# Fitting an antibody to a bacterial Ig-like domain

The site on this Planctomycetota Ig-like domain-containing protein posed a problem of mixed chemistry. Its strands and loops set leucines among glutamines and charged side chains, so an antibody Fv had to cover greasy patches without stranding the polar groups beside them.

Target: MEFPNLLDPVDDLPPATVITHVQNLGEGKVLVRGSTCDGGTVRKVLVNGQQALALTDNFAQWQVTLTGVPTGTLKLTAHAEDAAGNVEKRPHTLTVPVRR

Starting Fv: VH: DVQLQESGPSLVKPSQTLSLTCSVTGDVRSVYQLSWIRKFPGNRLEYMGYVDFDDRTYYNPSLKSRISITRDTSKNQYYLDLNSVTTEDTATYYCANELLEYWGQGTLVTVSA VL: DIVLTQSPATLSVTPGNSVSLSCRASQSIDTQLHWYQQKSHESPRLLIKFASTLESGIPSRFSGSGSGTDFTLSINSVETEDFGMYFCQQALRLPLTFGGGTKLEIK

This is the structural model for those sequences.
Amino acid sequence: MEFPNLLDPVDDLPPATVITHVQNLGEGKVLVRGSTCDGGTVRKVLVNGQQALALTDNFAQWQVTLTGVPTGTLKLTAHAEDAAGNVEKRPHTLTVPVRR
Amino acid sequence: DVQLQESGPSLVKPSQTLSLTCSVTGDVRSVYQLSWIRKFPGNRLEYMGYVDFDDRTYYNPSLKSRISITRDTSKNQYYLDLNSVTTEDTATYYCANELLEYWGQGTLVTVSA
Amino acid sequence: DIVLTQSPATLSVTPGNSVSLSCRASQSIDTQLHWYQQKSHESPRLLIKFASTLESGIPSRFSGSGSGTDFTLSINSVETEDFGMYFCQQALRLPLTFGGGTKLEIK
Repeated sequence: MEFPNLLDPVDDLPPATVITHVQNLGEGKVLVRGSTCDGGTVRKVLVNGQQALALTDNFAQWQVTLTGVPTGTLKLTAHAEDAAGNVEKRPHTLTVPVRR
Repeated sequence: DVQLQESGPSLVKPSQTLSLTCSVTGDVRSVYQLSWIRKFPGNRLEYMGYVDFDDRTYYNPSLKSRISITRDTSKNQYYLDLNSVTTEDTATYYCANELLEYWGQGTLVTVSA
Repeated sequence: DIVLTQSPATLSVTPGNSVSLSCRASQSIDTQLHWYQQKSHESPRLLIKFASTLESGIPSRFSGSGSGTDFTLSINSVETEDFGMYFCQQALRLPLTFGGGTKLEIK
């Protein structure tokens, strides 16, 4: 019996991203930190459309400062894209209050 | 508005420790992470590292065995120590907030025998 | 480390004319690039965030463009207050790195 053969060996899992810290900094700024796990190379991490700074290799830890954030309720949505073009289909989402 | 100001000696001898203070006044909440940056003669800028409000640090690997960044929670002061300096550490030293949008005035430190 | 290469090293311009300053990254940084101005005896001043977003309080004659590895800072109708050093800075990953600078001087 022949060993199995894949027609197209692919990076078959998208990255998994989680928000780990949220800090209101005042003046419409919110610090967001998180982690990303991926079997392949992570190209970028986005939080509400804004790209994060990688703190460690491959975005294993990252942070971003959102600006222009109004007071009230903030919905945070974070996801990653890898070098193969895989995008998280179920981004990590949470809702936080933003006070003055 | 927030103000950052560096202070410390302007002359340090080789092999000694360079020690600087960054004092933060005004809206101190806008400085949740304090970075140190230096500018060498010839206009090359180098990011040195940071300390944040949780006392987490990052140090540039080029400096990691020589650098320490700390803070005093009661004084709104941040400290840079750079050990075992050489003439190659002669530079203007700046402190800045996380986004590098507020910078101190800078202090020139000369390392000379 | 991500290397940023700025060109030209010096740019001479008559006030009223427009200029463009180049910054090239050694690898793709998407739009994670900031621009600073530093005049003599002053600290750096943030001009442009994320390649193209003008910082509050910066005159609209400044603009930025580019993505990936090639970035441009443009100054429309240079004014005498604009002379000084200009630096690019990548914000993709630590350590943050800066370009070698472009000196803008009066012709």

All structures and binding changes here were predicted, and none was measured. Numbering runs sequentially along each chain.

## Candidate 1

Heavy-chain D52W and F53Q replaced a salt bridge to target Arg33 and packing against target Gln23. The pair yielded a predicted binder equivalent to the current lead, the starting Fv. Trp52 lay against the target's Leu31 and Arg33, while Gln53 hydrogen-bonded to its Gln23, perhaps repaying what was lost.

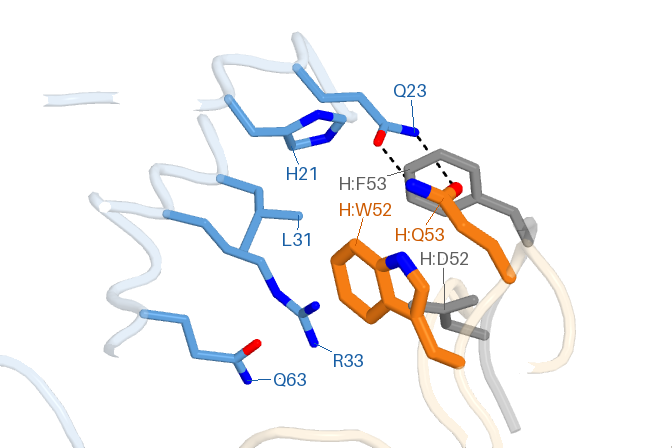
Heavy-chain D52W and F53Q near target Gln23, Leu31 and Arg33, with old side chains gray, new ones orange and target residues blue. Throughout, dashed lines are the polar contacts of just the one model drawn; the text counts only contacts that most of the models share.

## Candidate 2

Heavy-chain S30T and Y50K changed residues that grazed target Glu27 and Leu55, respectively. Scoring placed the candidate level with the current lead in predicted binding. Thr30 packed against Glu27, Lys50 brushed target Gln63, and heavy-chain Asp54 paired with target Arg33, all without net benefit.

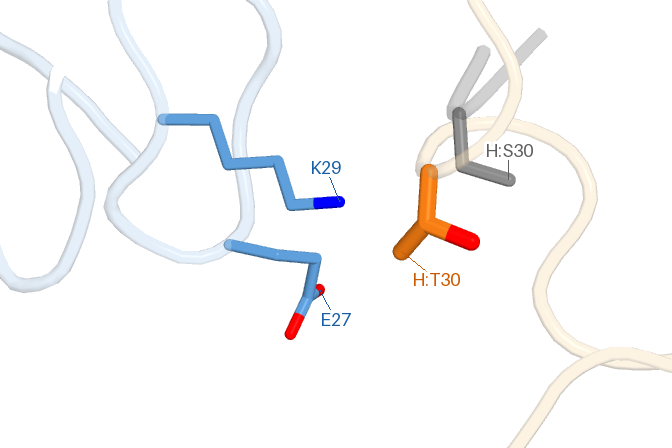
Heavy-chain S30T beside target Glu27 and Lys29.

## Candidate 3

Heavy-chain L99Y replaced a leucine resting on target Thr65, and light-chain A91L an alanine just reaching target Leu53. Together they were a large setback for predicted binding. No reliable pose emerged; either larger side chain may have crowded the interface.

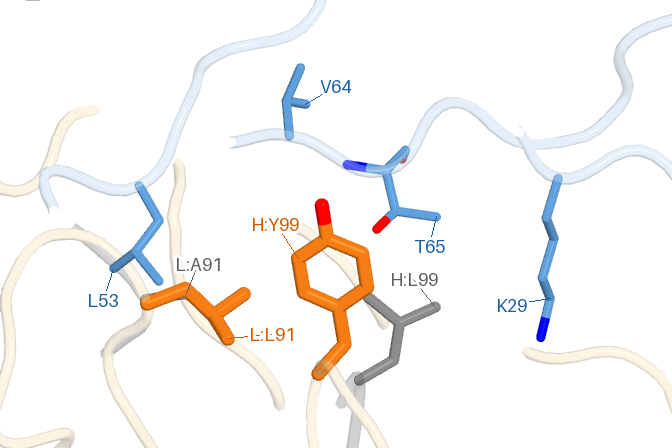
Heavy-chain L99Y and light-chain A91L, laid onto the earlier pose near target Leu53 and Thr65.

## Candidate 4

Heavy-chain R29F and Y50N altered glancing contacts with target Leu25 and Leu55. Predicted binding did not change. Neither new residue held a steady contact, suggesting both positions were peripheral. Elsewhere, heavy-chain Gln33 lost its hydrogen bond to target Gln63, while heavy-chain Asp54 gained a salt bridge to target Arg33.

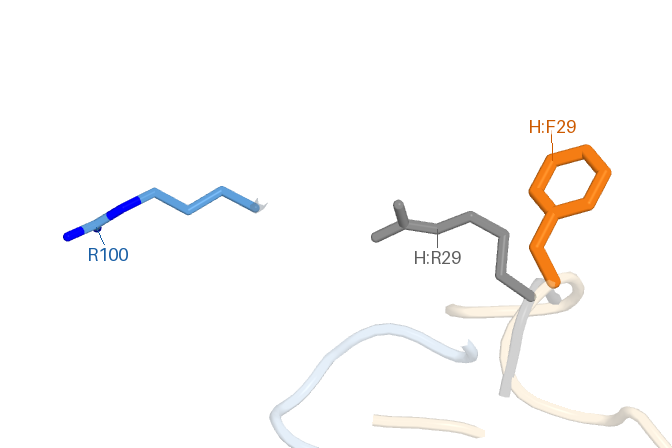
Heavy-chain R29F near target Arg100.

## Candidate 5

Heavy-chain R29E reversed a charge at the fringe of target Leu25, and Q33Y replaced the glutamine hydrogen-bonded to target Gln63. Modelling suggested poorer binding, with no dependable pose. Tyrosine may have been too bulky, or glutamate unwelcome near target Glu27; the pair could not be separated.

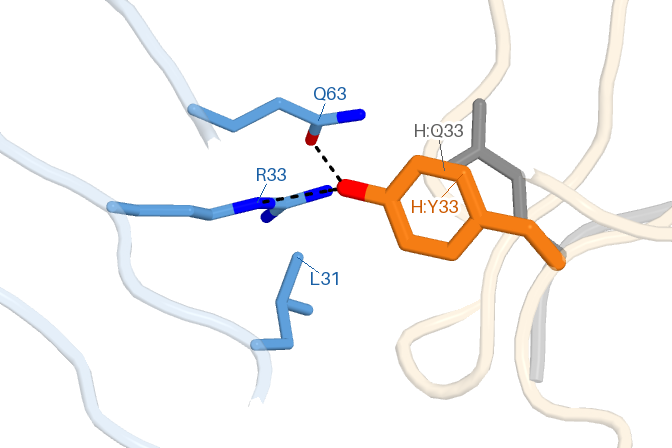
Heavy-chain Q33Y among target Leu31, Arg33 and Gln63.

## Candidate 6

Light-chain Q32M replaced a glutamine that packed on target Gln51 and hydrogen-bonded to the backbone of target Ala52. Afterwards, predicted affinity was higher, and this became the current lead. Met32 kept the packing but lost the hydrogen bond, and light-chain Thr31 lost its own to Gln51. The contacts did not explain the gain.

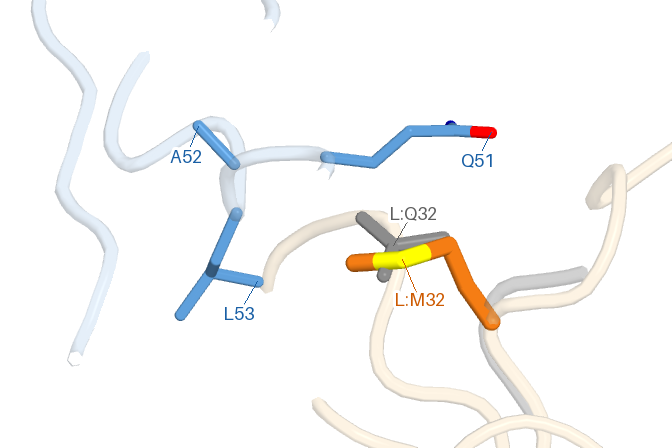
Light-chain Q32M beside target Gln51, Ala52 and Leu53.

## Candidate 7

Heavy-chain S30L and E98L replaced a serine now skimming target Leu25 and a glutamate loosely touching target Leu25, Gln63 and Thr65. They yielded a tighter predicted binder, and both were carried forward.

Leu30 packed against target Glu27, and Leu98 grazed target Leu53 and Gln63. Heavy-chain Tyr32 gained packing and a hydrogen bond with target Gln23, and the heavy-chain Asp1 backbone bonded to Glu27. Added nonpolar contact or removal of a poorly partnered charge could have helped.

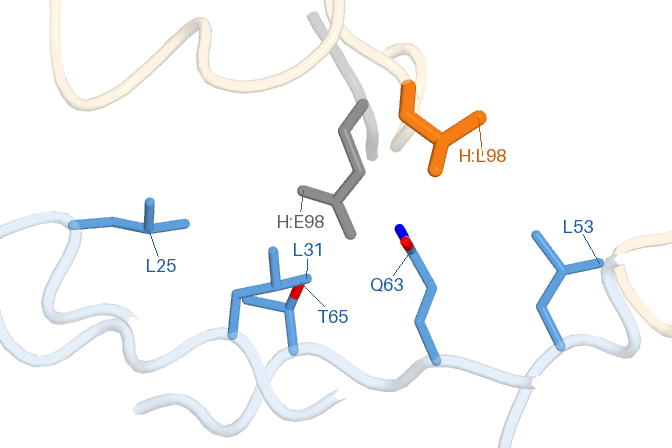
Heavy-chain E98L near target Leu25, Leu53, Gln63 and Thr65.

## Candidate 8

Heavy-chain R56N removed a positive charge near target Arg33. Light-chain L94S shortened a residue that packed on target Leu55 and shared a backbone hydrogen bond with target Ala54. Predicted binding fell far below the current lead, and no credible pose remained. Since easing repulsion should be benign, I suspected the lost leucine packing.

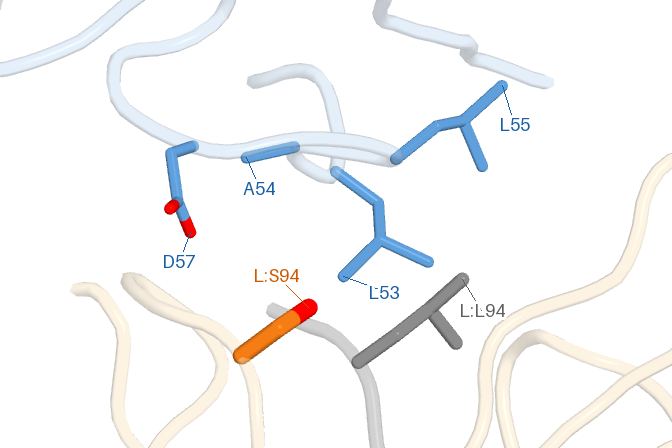
Light-chain L94S beside target Leu53, Ala54 and Leu55.

## Candidate 9

Heavy-chain R29K and F53L changed residues then lying against target Leu25 and His21. The pair was neutral for predicted binding. Lys29 preserved the packing, plausibly through its similar aliphatic stem. Leu53 found no steady partner, and heavy-chain Tyr32 lost its bond to target Gln23, so neither contact seemed essential.

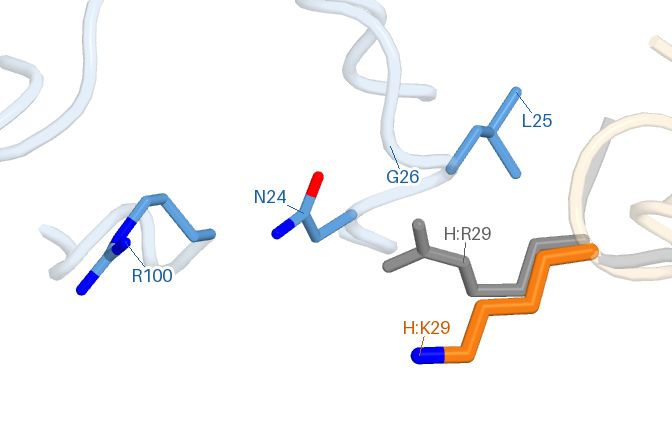
Heavy-chain R29K near target Leu25 and Arg100.

## Candidate 10

Heavy-chain Q33M replaced the hydrogen-bond partner of target Gln63, and light-chain A91S added a hydroxyl at the edge of target Leu53. The predicted outcome was a decline. Met33 merely packed on Gln63, and Ser91 still only grazed Leu53, although light-chain Met32 gained contact with target Ala52. Either change may have mismatched the polarity of its surroundings.

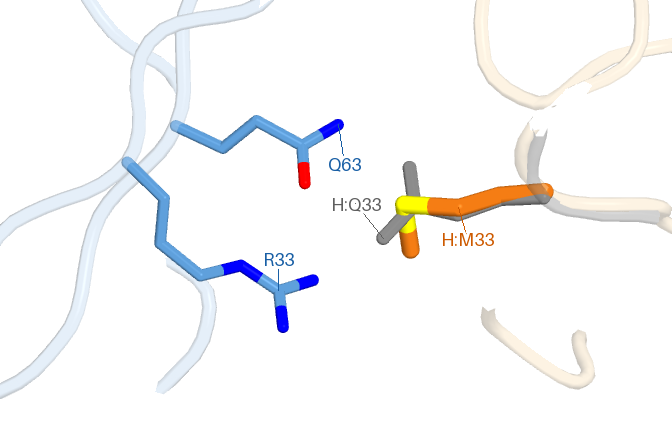
Heavy-chain Q33M beside target Arg33 and Gln63.

## Candidate 11

Heavy-chain D52Y alone replaced the aspartate paired with target Arg33. Modelling suggested far poorer binding and gave no trustworthy pose. Losing the salt bridge was an incomplete explanation, because tryptophan had been tolerated here in candidate 1. Its different shape, or the accompanying F53Q, may have compensated.

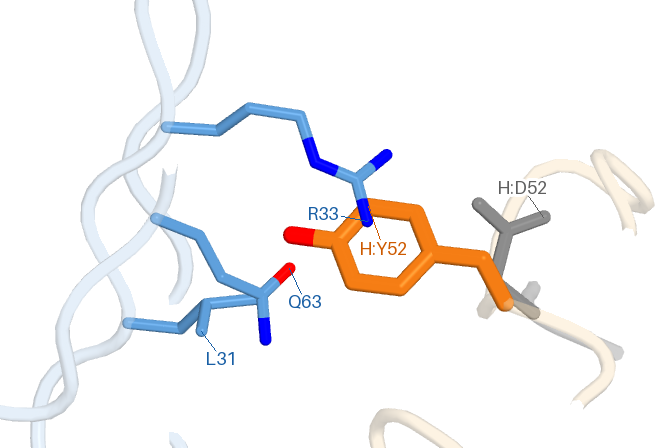
Heavy-chain D52Y, laid onto the earlier pose near target Leu31, Arg33 and Gln63.

## Candidate 12

Heavy-chain Q33S and F53R replaced residues that hydrogen-bonded to target Gln63 and packed on target His21. Predicted affinity stayed about the same. Ser33 bonded to target Arg33 instead, apparently an adequate exchange. The new heavy-chain Arg53 made no lasting contact, and heavy-chain Tyr32 let go of target Gln23.

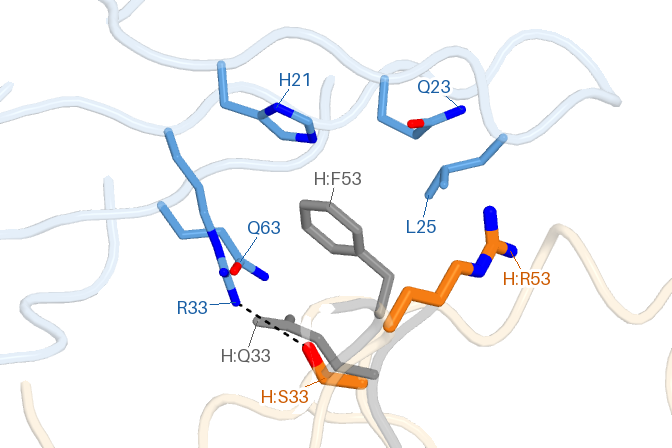
Heavy-chain Q33S and F53R near target His21, Arg33 and Gln63.

## Candidate 13

Heavy-chain Y50I removed a ring that scarcely reached target Leu55. It yielded a predicted binder equivalent to the current lead. Ile50 had no steady contact, and with lysine and asparagine also tolerated, this position probably contributed little.

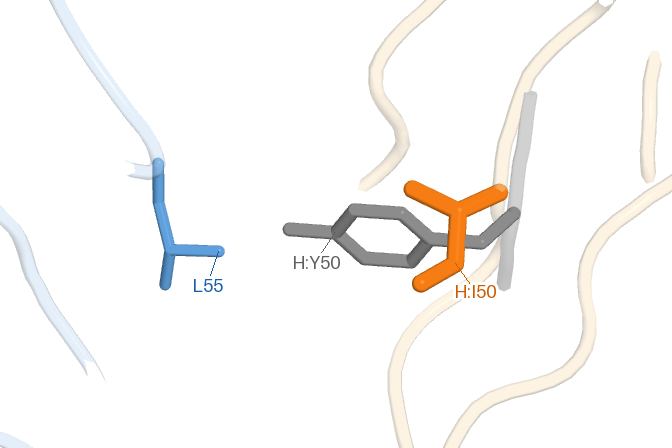
Heavy-chain Y50I near target Leu55.

## Candidate 14

Heavy-chain Q33E put a charge on the partner of target Gln63, and F53W enlarged the ring against target His21. Predicted binding rose above the current lead, and both were kept.

Glu33 retained the Gln63 hydrogen bond and added a salt bridge to target Arg33. Trp53 only brushed target Gln23, whose bond to heavy-chain Tyr32 disappeared. A carboxylate serving two partners was the likelier cause, though it was never tested alone.

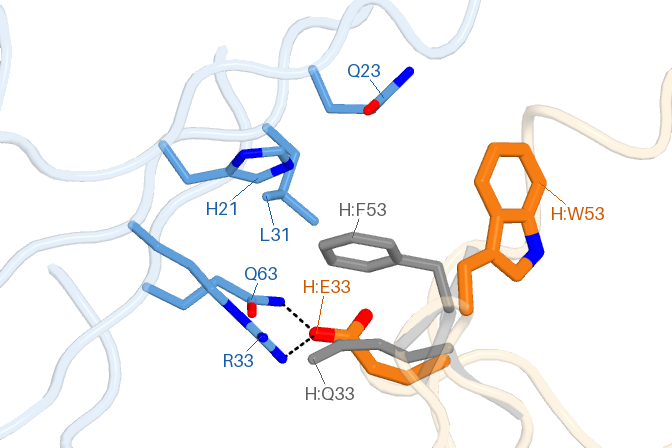
Heavy-chain Q33E and F53W among target Gln23, Arg33 and Gln63.

## Candidate 15

Heavy-chain Y32V removed a ring that hydrogen-bonded to target His21 and packed on target Gln23 and Leu31, while R56Q neutralized the charge near target Arg33. Together they were neutral for predicted binding.

Val32 packed on target Leu25, and Gln56 bonded to target Gln61. Heavy-chain Trp53 settled against His21, Leu31 and Arg33, perhaps covering for the tyrosine. Tolerance at heavy-chain 56 strengthened my suspicion of light-chain L94S.

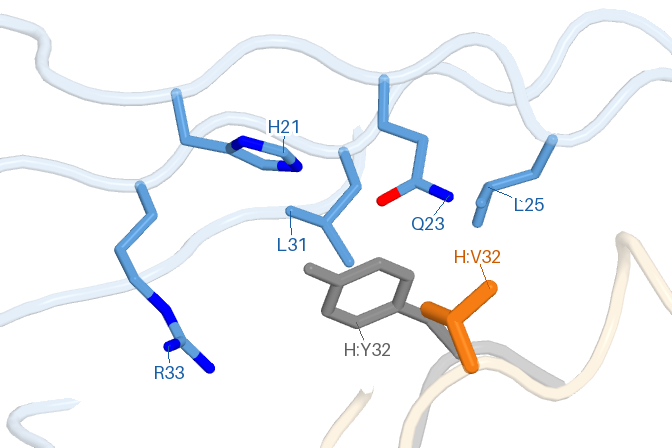
Heavy-chain Y32V near target His21, Gln23, Leu25 and Leu31.

## Candidate 16

Light-chain M32Q restored glutamine where methionine packed on target Gln51, and R93K changed a residue skirting target Leu53 and Ala54. Predicted binding was unchanged. Lys93 stayed peripheral, and Gln32 regained its bond to the target Ala52 backbone. Light-chain Asp30 and Thr31 re-engaged Gln51, but Asp30 lost its salt bridge to target Arg43, possibly an even trade.

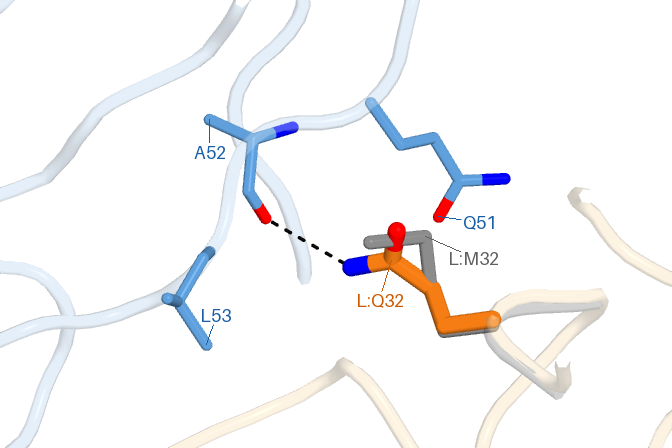
Light-chain M32Q beside target Gln51, Ala52 and Leu53.

## Candidate 17

Light-chain M32Q was made alone, again replacing the methionine against target Gln51. Modelling suggested unchanged binding. Gln32 packed there and bonded to the target Ala52 backbone, while the target's Arg43 lost its salt bridge and several heavy-chain contacts shifted. Methionine's earlier advantage therefore seemed to depend on the surrounding design.

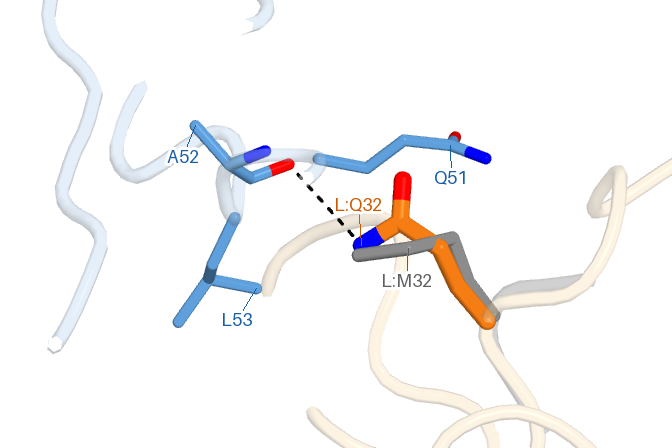
Light-chain M32Q with target Gln51, Ala52 and Leu53.

## What the target wanted

Candidate 14 was the best design, carrying heavy-chain S30L, Q33E, F53W and E98L with light-chain Q32M. It had a confidently modelled interface and far better predicted binding than the start.

Final Fv: VH: DVQLQESGPSLVKPSQTLSLTCSVTGDVRLVYELSWIRKFPGNRLEYMGYVDWDDRTYYNPSLKSRISITRDTSKNQYYLDLNSVTTEDTATYYCANLLLEYWGQGTLVTVSA VL: DIVLTQSPATLSVTPGNSVSLSCRASQSIDTMLHWYQQKSHESPRLLIKFASTLESGIPSRFSGSGSGTDFTLSINSVETEDFGMYFCQQALRLPLTFGGGTKLEIK

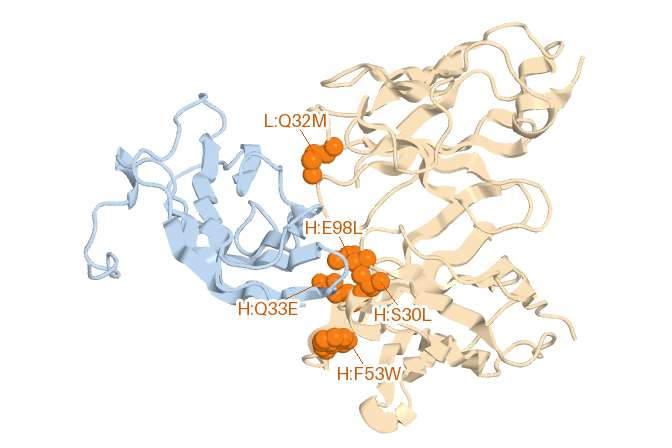
The final complex, with target pale blue, binder pale orange and changed side chains as orange spheres.

The predictions favored acids facing the target's basic residues: heavy-chain Glu33 and Asp52 at Arg33, heavy-chain Glu101 at Lys29, and light-chain Asp30 at Arg43, although the last two were never varied. They also favored leucines at heavy-chain 30, 98 and 99 and light-chain 94, covering target Leu25, Leu53, Thr65 and Leu55, respectively. The backbones of light-chain Leu92 and Leu94 held target Ala54.

Heavy-chain 50 and 53 accepted varied side chains, and light-chain 32 ultimately took methionine or glutamine. The clearest thing to avoid was tyrosine at heavy-chain 52. On evidence from paired changes only, the predictions also disfavored tyrosine or methionine at heavy-chain 33, extra bulk at heavy-chain 99 and light-chain 91, and shrinking light-chain Leu94 to serine.